# Nanobody variants against an Actinomycetes CAAX protease

Target, CAAX protease: MPFVPSQAQLEGWVSTDRLSKYAAAPEDTVALYMWNAELTGAFFELIGHVEVLLRNVVHAQLAPHSTHGAWYDDPYYRFNTRSQREIATAKGRAGRGGRQVTSGRVVAELTFGFWRYLLTSHHQSTVWPRVQAGFQGVPRHERSRQELETVVARVHDLRNRVAHHEPIFHTNVAQHFADLTFIAGYVDAQAPQWLWETSRVHALMVSRPGRP

Starting nanobody, numbered sequentially along the chain: EVQLVESGGGLVQPGGSLRLSCAASGFPFRSNIMYWVRQAPGKGLEWVSEIFPLGSFTKYPQSVRGRFTISRDNAKNTLYLQMNSLRPEDTAVYYCAKSSLGPFPDLEEEDLGVRGQGTLVTVSS

Predicted complex (target, then binder):
């Protein structure tokens, strides 16, 4: 049987302020805190898979269109100052320890927010026409940049919440999972099944404290 | 403004079929999980089907599996429930709902986000 701290012990470890976020719920505060931690870990794994899927499809679709170097250096896209700084930071990280700076290494260092930014209306005339063919999980006539960006924005918000250790137990957990499968489904029709089968989220939703 | 309008209910004999529709507006229908739930006389709400965005997954409780089929037409923002082999115990007001906490068997009304006014299905001789 795993050790379960008292509420007083947990308050001492994580602070009264953090634990008070769980006190308004009808569930046992300690059990809910620990369940929320497991849930955020499960979502962190899924978000990672979806980020890699999204990143790789965008990179693969943009790479052939830049004949004089990497697409992230191509003036065609007119990246704003913030994006140029993110690219520069990614290049610096890719070259740590004197490593060869390859496009694959640079792309791996770009943040989730960068990939979301490429899907906004700011890039709808430059990026979207070139990357939409990579979203083979959705028929061409049903692909929507605005629709995909809306869901990616929700996942970006979720990712930030998880990264900052904010509770998610009171949010629409089922819809969070659906958002992840939505993005994955854009990339490949079989990817949602893969996420479902590898995920702990469904089992955790069934085991939520205080629910039958 | 989010609106969900159910239709297609009626009186049908046991073993018969009905197709329910739900017209949705005011939210991004294609990216939301959609549900059918029902409320039999004197009973609480019962989840009867769930469909993920893009139709990637559908789920049913044992009470309706094999008889009911949920589907969506994302171009028309419309949700459907095809009900076959209807039984007297399927008599209920059927509601369409968007986004909830998922497929919990004893959904509380507060766990549903937005639902319509419902359509009555009566199965009797």
């Amino acid at each position: 049987m795993p050790f379960v701290p008292s509420q007083a012990q947990l308050e001492g470890w994580v602070s009264t302020d953090r634990l008070s976020k769980y006190a308004a719920a009808p569930e046992d505060t300690v059990a809910l805190y620990m369940w929320n931690a497991e849930l955020t870990g499960a979502f962190f794994e899924l978000i990672g898979h979806v980020e890699v899927l999204l990143r790789n499809v965008v990179h693969a679709q943009l790479a052939p269109h830049s004949t004089h170097g990497a697409w992230y250096d191509d003036p065609y896209y007119r990246f704003n100052t913030r994006s140029q700084r993110e690219i520069a930071t990614a290049k610096g990280r890719a070259g740590r320890g004197g490593r060869q700076v390859t496009s694959g290494r640079v792309v791996a260092e770009l943040t989730f927010g960068f990939w979301r930014y490429l899907l906004t209306s700011h890039h709808q005339s430059t990026v979207w026409p070139r990357v939409q063919a990579g979203f083979q999980g959705v028929p061409r006539h049903e692909r929507s940049r605005q629709e995909l960006e809306t869901v990616v924005a929700r996942v970006h918000d979720l990712r930030n919440r998880v990264a900052h250790h904010e509770p998610i137990f009171h949010t629409n957990v089922a819809q969070h999972f659906a958002d992840l499968t939505f993005i994955a489904g854009y990339v490949d029709a079989q990817a949602p099944q893969w996420l479902w089968e590898t995920s702990r989220v469904h089992a955790l939703m069934v085991s939520r404290p205080g629910r039958p | 403004e989010v609106q969900l309008v159910e239709s297609g209910g009626g009186l049908v004999q046991p073993g018969g079929s009905l197709r329910l529709s739900c017209a949705a507006s005011g939210f991004p229908f294609r990216s939301n999980i959609m549900y059918w739930v029902r409320q039999a006389p004197g009973k609480g709400l019962e989840w009867v089907s769930e469909i993920f965005p893009l139709g990637s997954f559908t789920k049913y409780p044992q009470s309706v599996r094999g008889r009911f089929t949920i589907s969506r037409d994302n171009a028309k923002n419309t949700l459907y429930l095809q009900m076959n082999s209807l039984r007297p115990e399927d008599t209920a007001v059927y509601y369409c709902a968007k986004s909830s906490l998922g497929p919990f068997p004893d959904l509380e009304e507060e766990d549903l986000g937005v639902r319509g006014q419902g359509t009555l299905v009566t199965v009797s001789s």

All structures here are modeled, so every effect on binding is a prediction rather than a measurement.

## CDR contacts with the target helices

The first design applies F57T+S100D to the starting nanobody, the initial baseline. Binder F57 lies against target P192, Q193 and W196, and the backbone of binder S100 hydrogen-bonds to target N172. In this model, the pair appears to leave the binder much worse at binding. No reliable pose emerges, so the lost aromatic ring is only a possible cause.

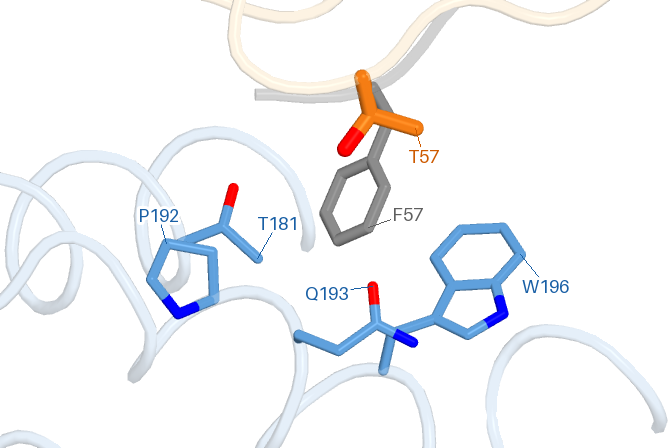
F57T overlaid on the baseline pose, with the old side chain gray, the new one orange and target T181, P192, Q193 and W196 blue. Each close-up shows one of several predicted models, with close polar atoms joined by dashes; a bond that most other predictions lack is treated as absent in the text.

R30I+P53A+L54S replaces an arginine that contacts target E142 and forms a salt bridge with E147, along with two nonpolar residues against target F182. The computed effect on binding is strongly unfavorable. The pose is again uncertain, and lost charge pairing or lost hydrophobic contact could be responsible.

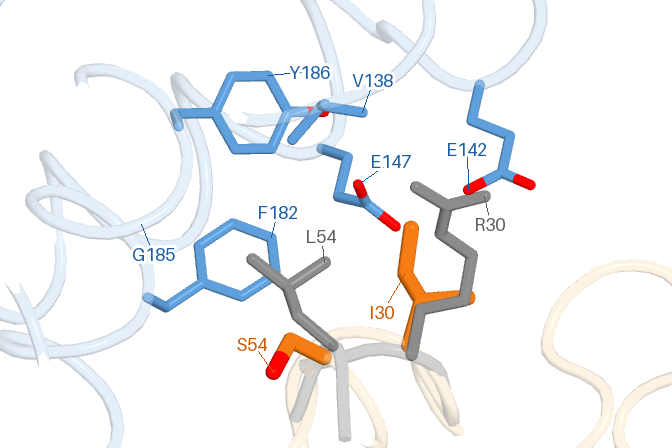
R30I and L54S overlaid on the baseline pose, near target V138, E142, E147 and F182.

S31R+I33Y+L101I alters a serine hydrogen-bonded to target R154, an isoleucine against target A174, Q175 and A178, and a leucine at the fringe of the interface. Following these changes, predicted binding is reduced. No dependable pose explains why, although binder R31 might repel target R154.

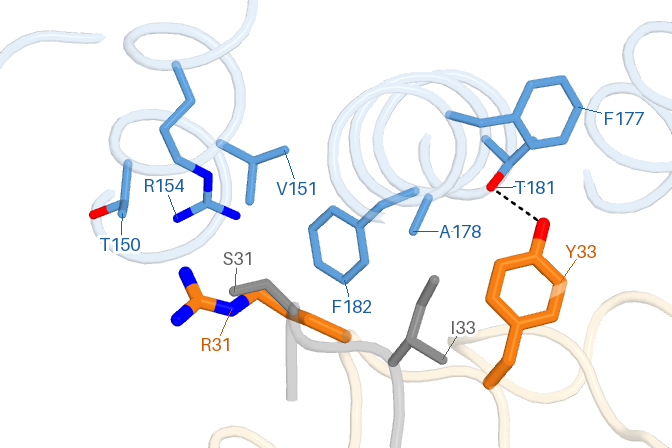
S31R and I33Y with target V151, R154, F177, A178 and F182.

S31Q changes only that serine, which also touches target F182 and bonds through its backbone to Q175. In the model, the binder appears far better at binding, and this design becomes the baseline. Q31 keeps those contacts and adds target V151, suggesting that the longer neutral side chain fills more space while still bonding to R154. Elsewhere, binder S56 trades target P192 for a hydrogen bond to the A189 backbone.

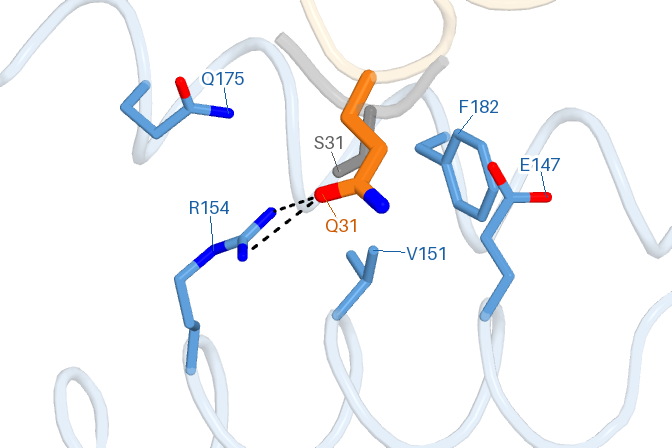
S31Q with target E147, V151, R154, Q175 and F182.

## The target's C-terminus and the F182 patch

S99N+E108R changes two loosely engaged CDR3 residues, the first near target N172 and A174, the second near target R211. The predicted effect on binding is favorable, and both changes are carried forward. N99 remains peripheral, R108 meets target P212, and binder L101 settles onto target A174 and F177. The added packing may outweigh repulsion between R108 and target R211, but neither change is isolated.

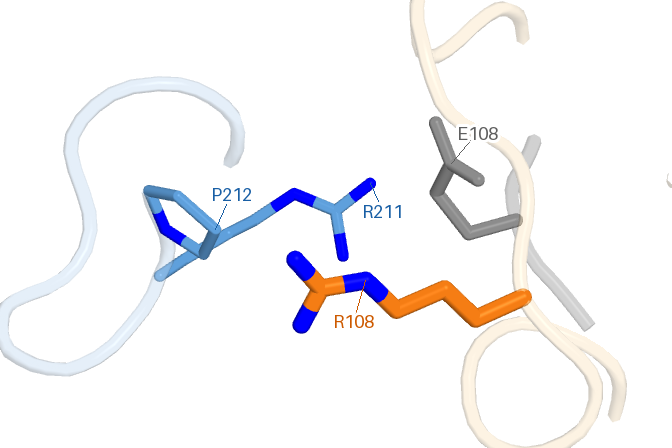
E108R beside target R211 and P212.

Q31F replaces the glutamine that touches target V151 and F182 and bonds to R154. Following the change, modeled binding is essentially unaltered, and Q31 stays. The ring contacts target E147, T150, V151 and F182, perhaps offsetting the lost R154 bond and the loss of binder R30's polar links to target E142.

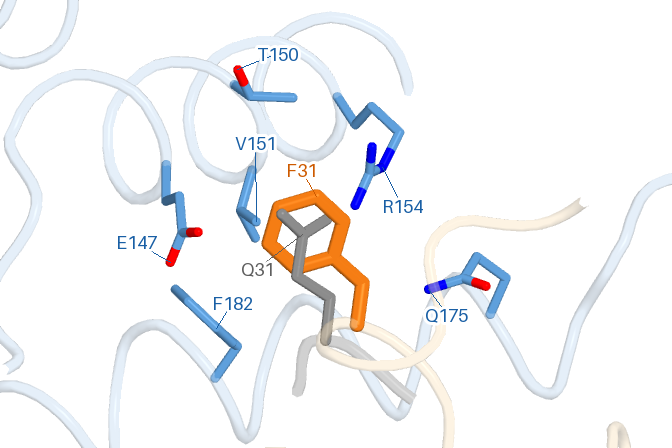
Q31F with target E147, T150, V151, R154 and F182.

L54I+K59R+N99D alters a leucine on target F182, G185 and Y186, a lysine on target W196, and the peripheral asparagine. In this model, the combination appears to improve binding, and it becomes the baseline. I54 retains F182 and Y186, R59 retains W196, and D99 hydrogen-bonds to target N172, while binder P105 reaches target V206. The new contacts plausibly help, though no single change can be credited.

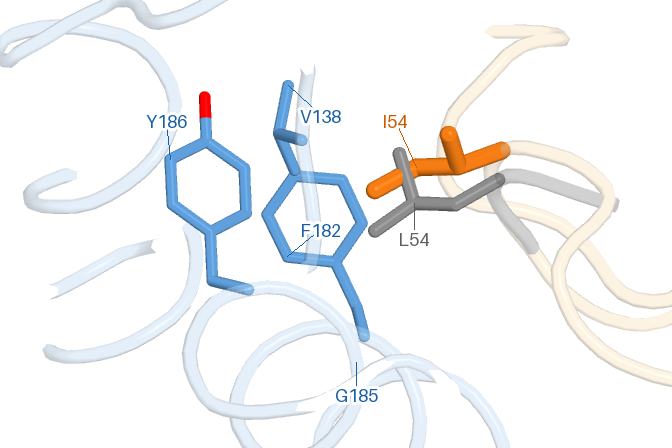
L54I with target V138, F182, G185 and Y186.

## Around target W196 and Q175

S56Y+F57H+R59W changes a serine on target A189, the phenylalanine on target P192, Q193 and W196, and the arginine on W196. The computed effect on binding is unfavorable. The binder shifts, with H57 holding only W196 and neither Y56 nor W59 making a lasting contact. Thinner CDR2 packing is a likely reason.

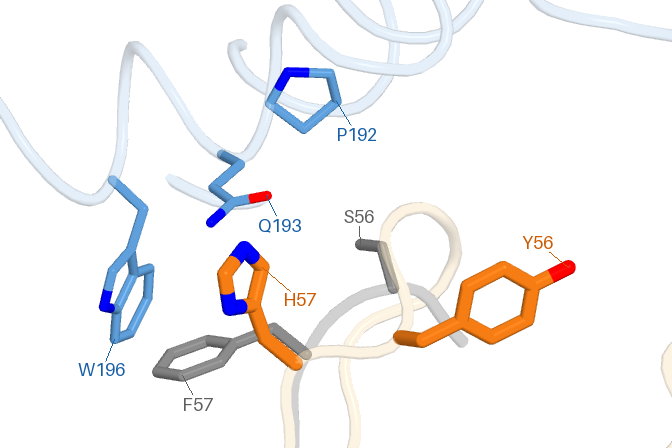
F57H and S56Y near target P192, Q193 and W196, with the baseline binder overlaid on the new pose.

I54E+R59Y replaces the isoleucine against target F182 and Y186 and the arginine against target W196. Following the pair, predicted binding is sharply reduced. In a displaced pose, E54 only grazes F182 and Y59 moves to target H202. A carboxylate probably suits the aromatic patch poorly, but the tyrosine could also account for the loss.

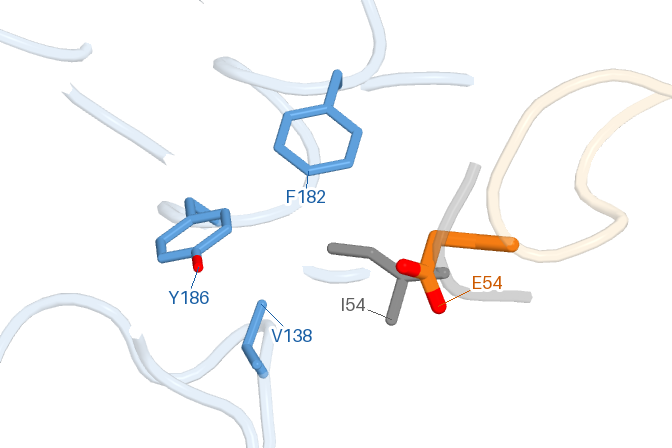
I54E with target V138, F182 and Y186.

N32S shortens a CDR1 residue that just brushes target Q175. In the model, the binder appears no better or worse at binding, and N32 stays. S32 is equally marginal, which suggests that neither side chain contributes much.

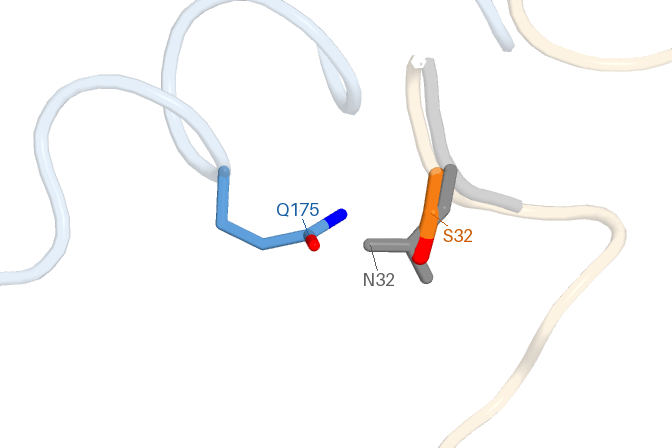
N32S beside target Q175.

## Charged binder residues facing target R211 and W196

D106Y+R108E+D111P acts at the target's C-terminus, where the binder's D106 backbone bonds to target R211, R108 engages target P212, and D111 forms a salt bridge with R211. The predicted effect on binding is unfavorable. None of the new residues keeps a stable contact, and binder F104 and P105 leave target V206. Together, the replaced residues seem to anchor this stretch of CDR3.

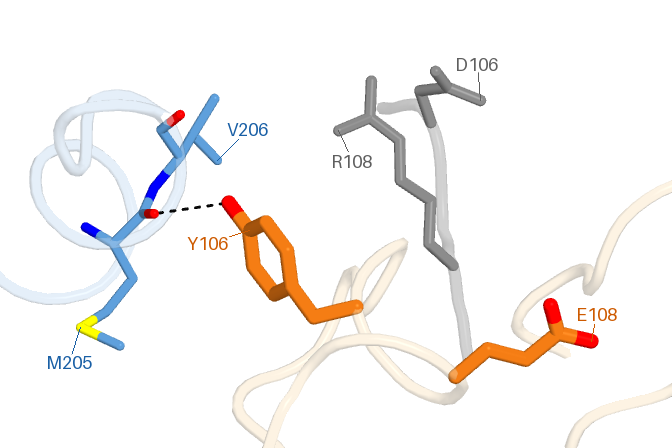
D106Y and R108E with target M205 and V206, with the baseline binder overlaid on the new pose.

N32Q+R59F changes the asparagine near target Q175 and the arginine on target W196. Following these changes, modeled binding is greatly reduced. Q32 remains marginal and F59 still meets W196, but the pose moves and binder R30 loses contacts with target E142 and E147. That distant disruption may explain the loss.

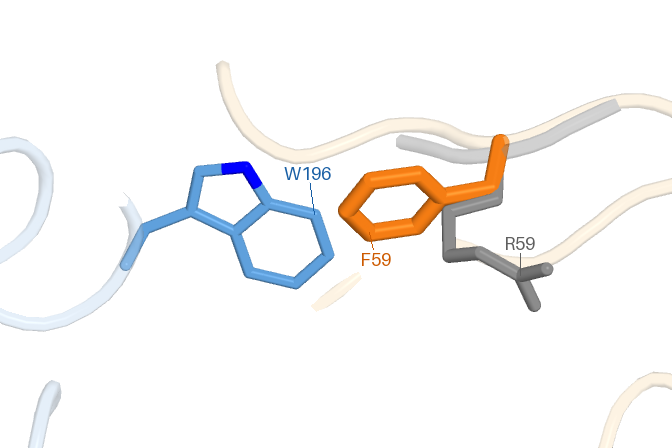
R59F beside target W196, with the baseline binder overlaid on the new pose.

R59W alone replaces the arginine on target W196. In this model, it appears to leave the binder far worse at binding. W59 lies against target H202, the binder shifts, and its R30 loses polar links to target E142. Every design with an aromatic residue at 59 moves and fares worse, suggesting that this site needs a flexible, positively charged side chain.

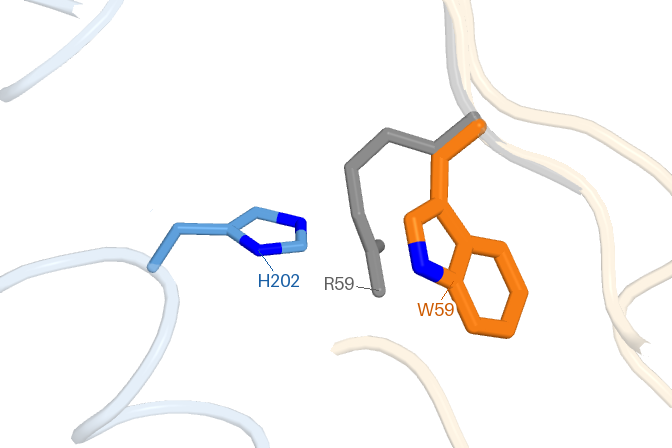
R59W beside target H202, with the baseline binder overlaid on the new pose.

## The hydrophobic face and its rim

S100Y+L101F enlarges a serine that skims target A174 and a leucine resting on target V173, A174, F177 and M205. The computed effect on binding is about null, so the baseline stands. Y100 stays peripheral, while F101 exchanges V173 for target V201 and H202, and binder I33 loses F177. Packing appears to be redistributed without net benefit.

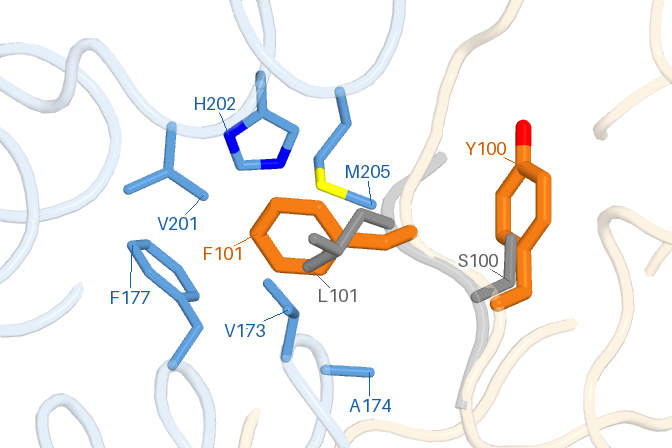
L101F and S100Y with target V173, A174, F177, V201, H202 and M205.

F57W+S100N changes the ring on target P192, Q193 and W196 and the same peripheral serine. Following the pair, predicted binding is largely unaltered, and neither change is kept. W57 holds Q193 and W196 but not P192, and N100 hardly reaches target A174. Either large aromatic residue seems adequate at 57.

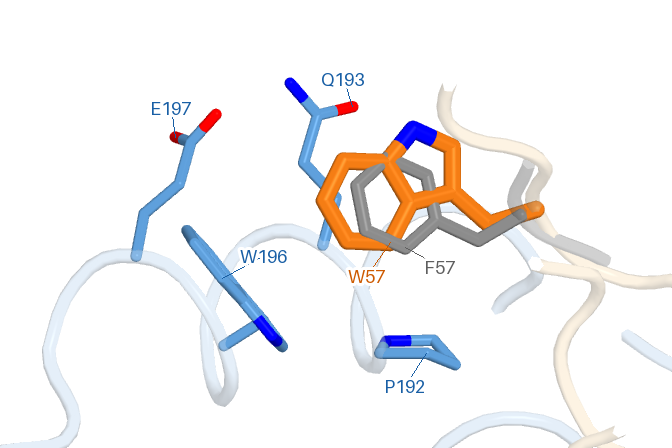
F57W with target P192, Q193, W196 and E197.

P53Q+D99N replaces a proline on target A178 and F182 and the aspartate bonded to target N172. In the model, binding appears neither better nor worse, and the baseline is retained. Q53 hydrogen-bonds to target T181 and the A178 backbone, and N99 to target Q175. Binder I54, however, slips from target F182 and Y186 to G185, possibly canceling any gain.

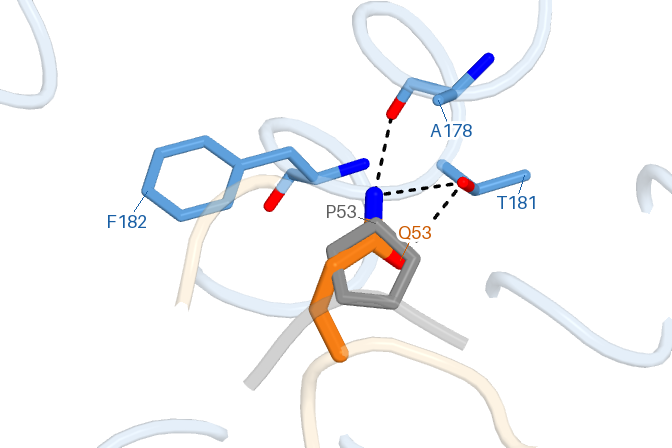
P53Q with target A178, T181 and F182.

R108F replaces the arginine that rests on target P212, bonds to its backbone and sits close to the like-charged target R211. The predicted effect on binding is roughly null, and R108 stays. F108 lies against both target residues, so relief from repulsion may balance the lost hydrogen bond.

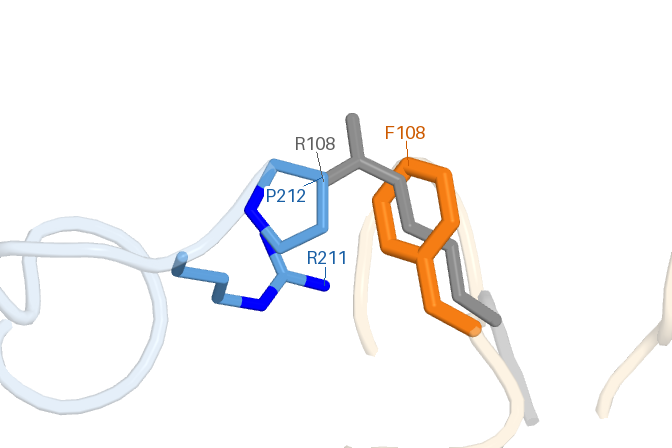
R108F beside target R211 and P212.

## The whole interface

The best design overall is S31Q+L54I+K59R+S99D+E108R. It is predicted to bind far better than the starting nanobody, with a confidently modeled interface.

Final sequence: EVQLVESGGGLVQPGGSLRLSCAASGFPFRQNIMYWVRQAPGKGLEWVSEIFPIGSFTRYPQSVRGRFTISRDNAKNTLYLQMNSLRPEDTAVYYCAKDSLGPFPDLREEDLGVRGQGTLVTVSS

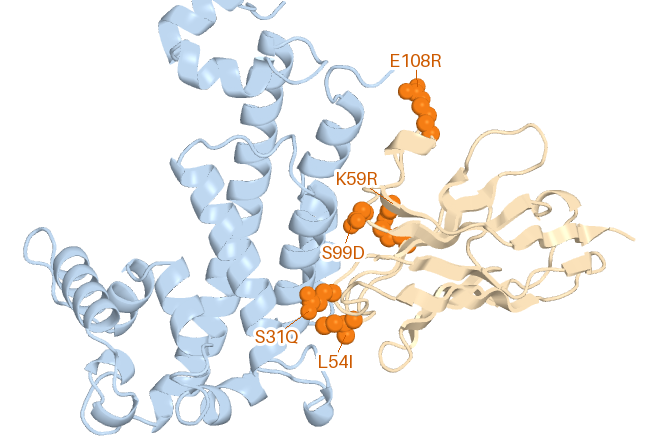
The final complex, with the target pale blue, the binder pale orange and side chains that differ from the start as orange spheres.

The predictions favor glutamine at binder position 31, where it reaches target V151 and F182 while bonding to R154. This is the only gain traced to a single change, and phenylalanine does about as well. The favored designs also cover the target's nonpolar surface, with an aliphatic residue at 54 against target F182 and Y186, a large aromatic at 57 against target W196, and leucine or phenylalanine at 101 against target F177 and M205. Binder I33, F52 and P53 complete this packing.

Around that center, the models favor R30 facing target E142 and E147, arginine or lysine at 59 along target W196, and D106 and D111 facing target R211. Position 99 suits a short hydrogen-bonding side chain, 108 accepts arginine or phenylalanine, and 100 appears tolerant. The clearest choice to avoid is an aromatic residue at 59. On the weaker evidence of combined changes, the predictions also disfavor polar residues at 54, smaller polar residues at 57, and removal of the salt bridges made by binder R30 and D111.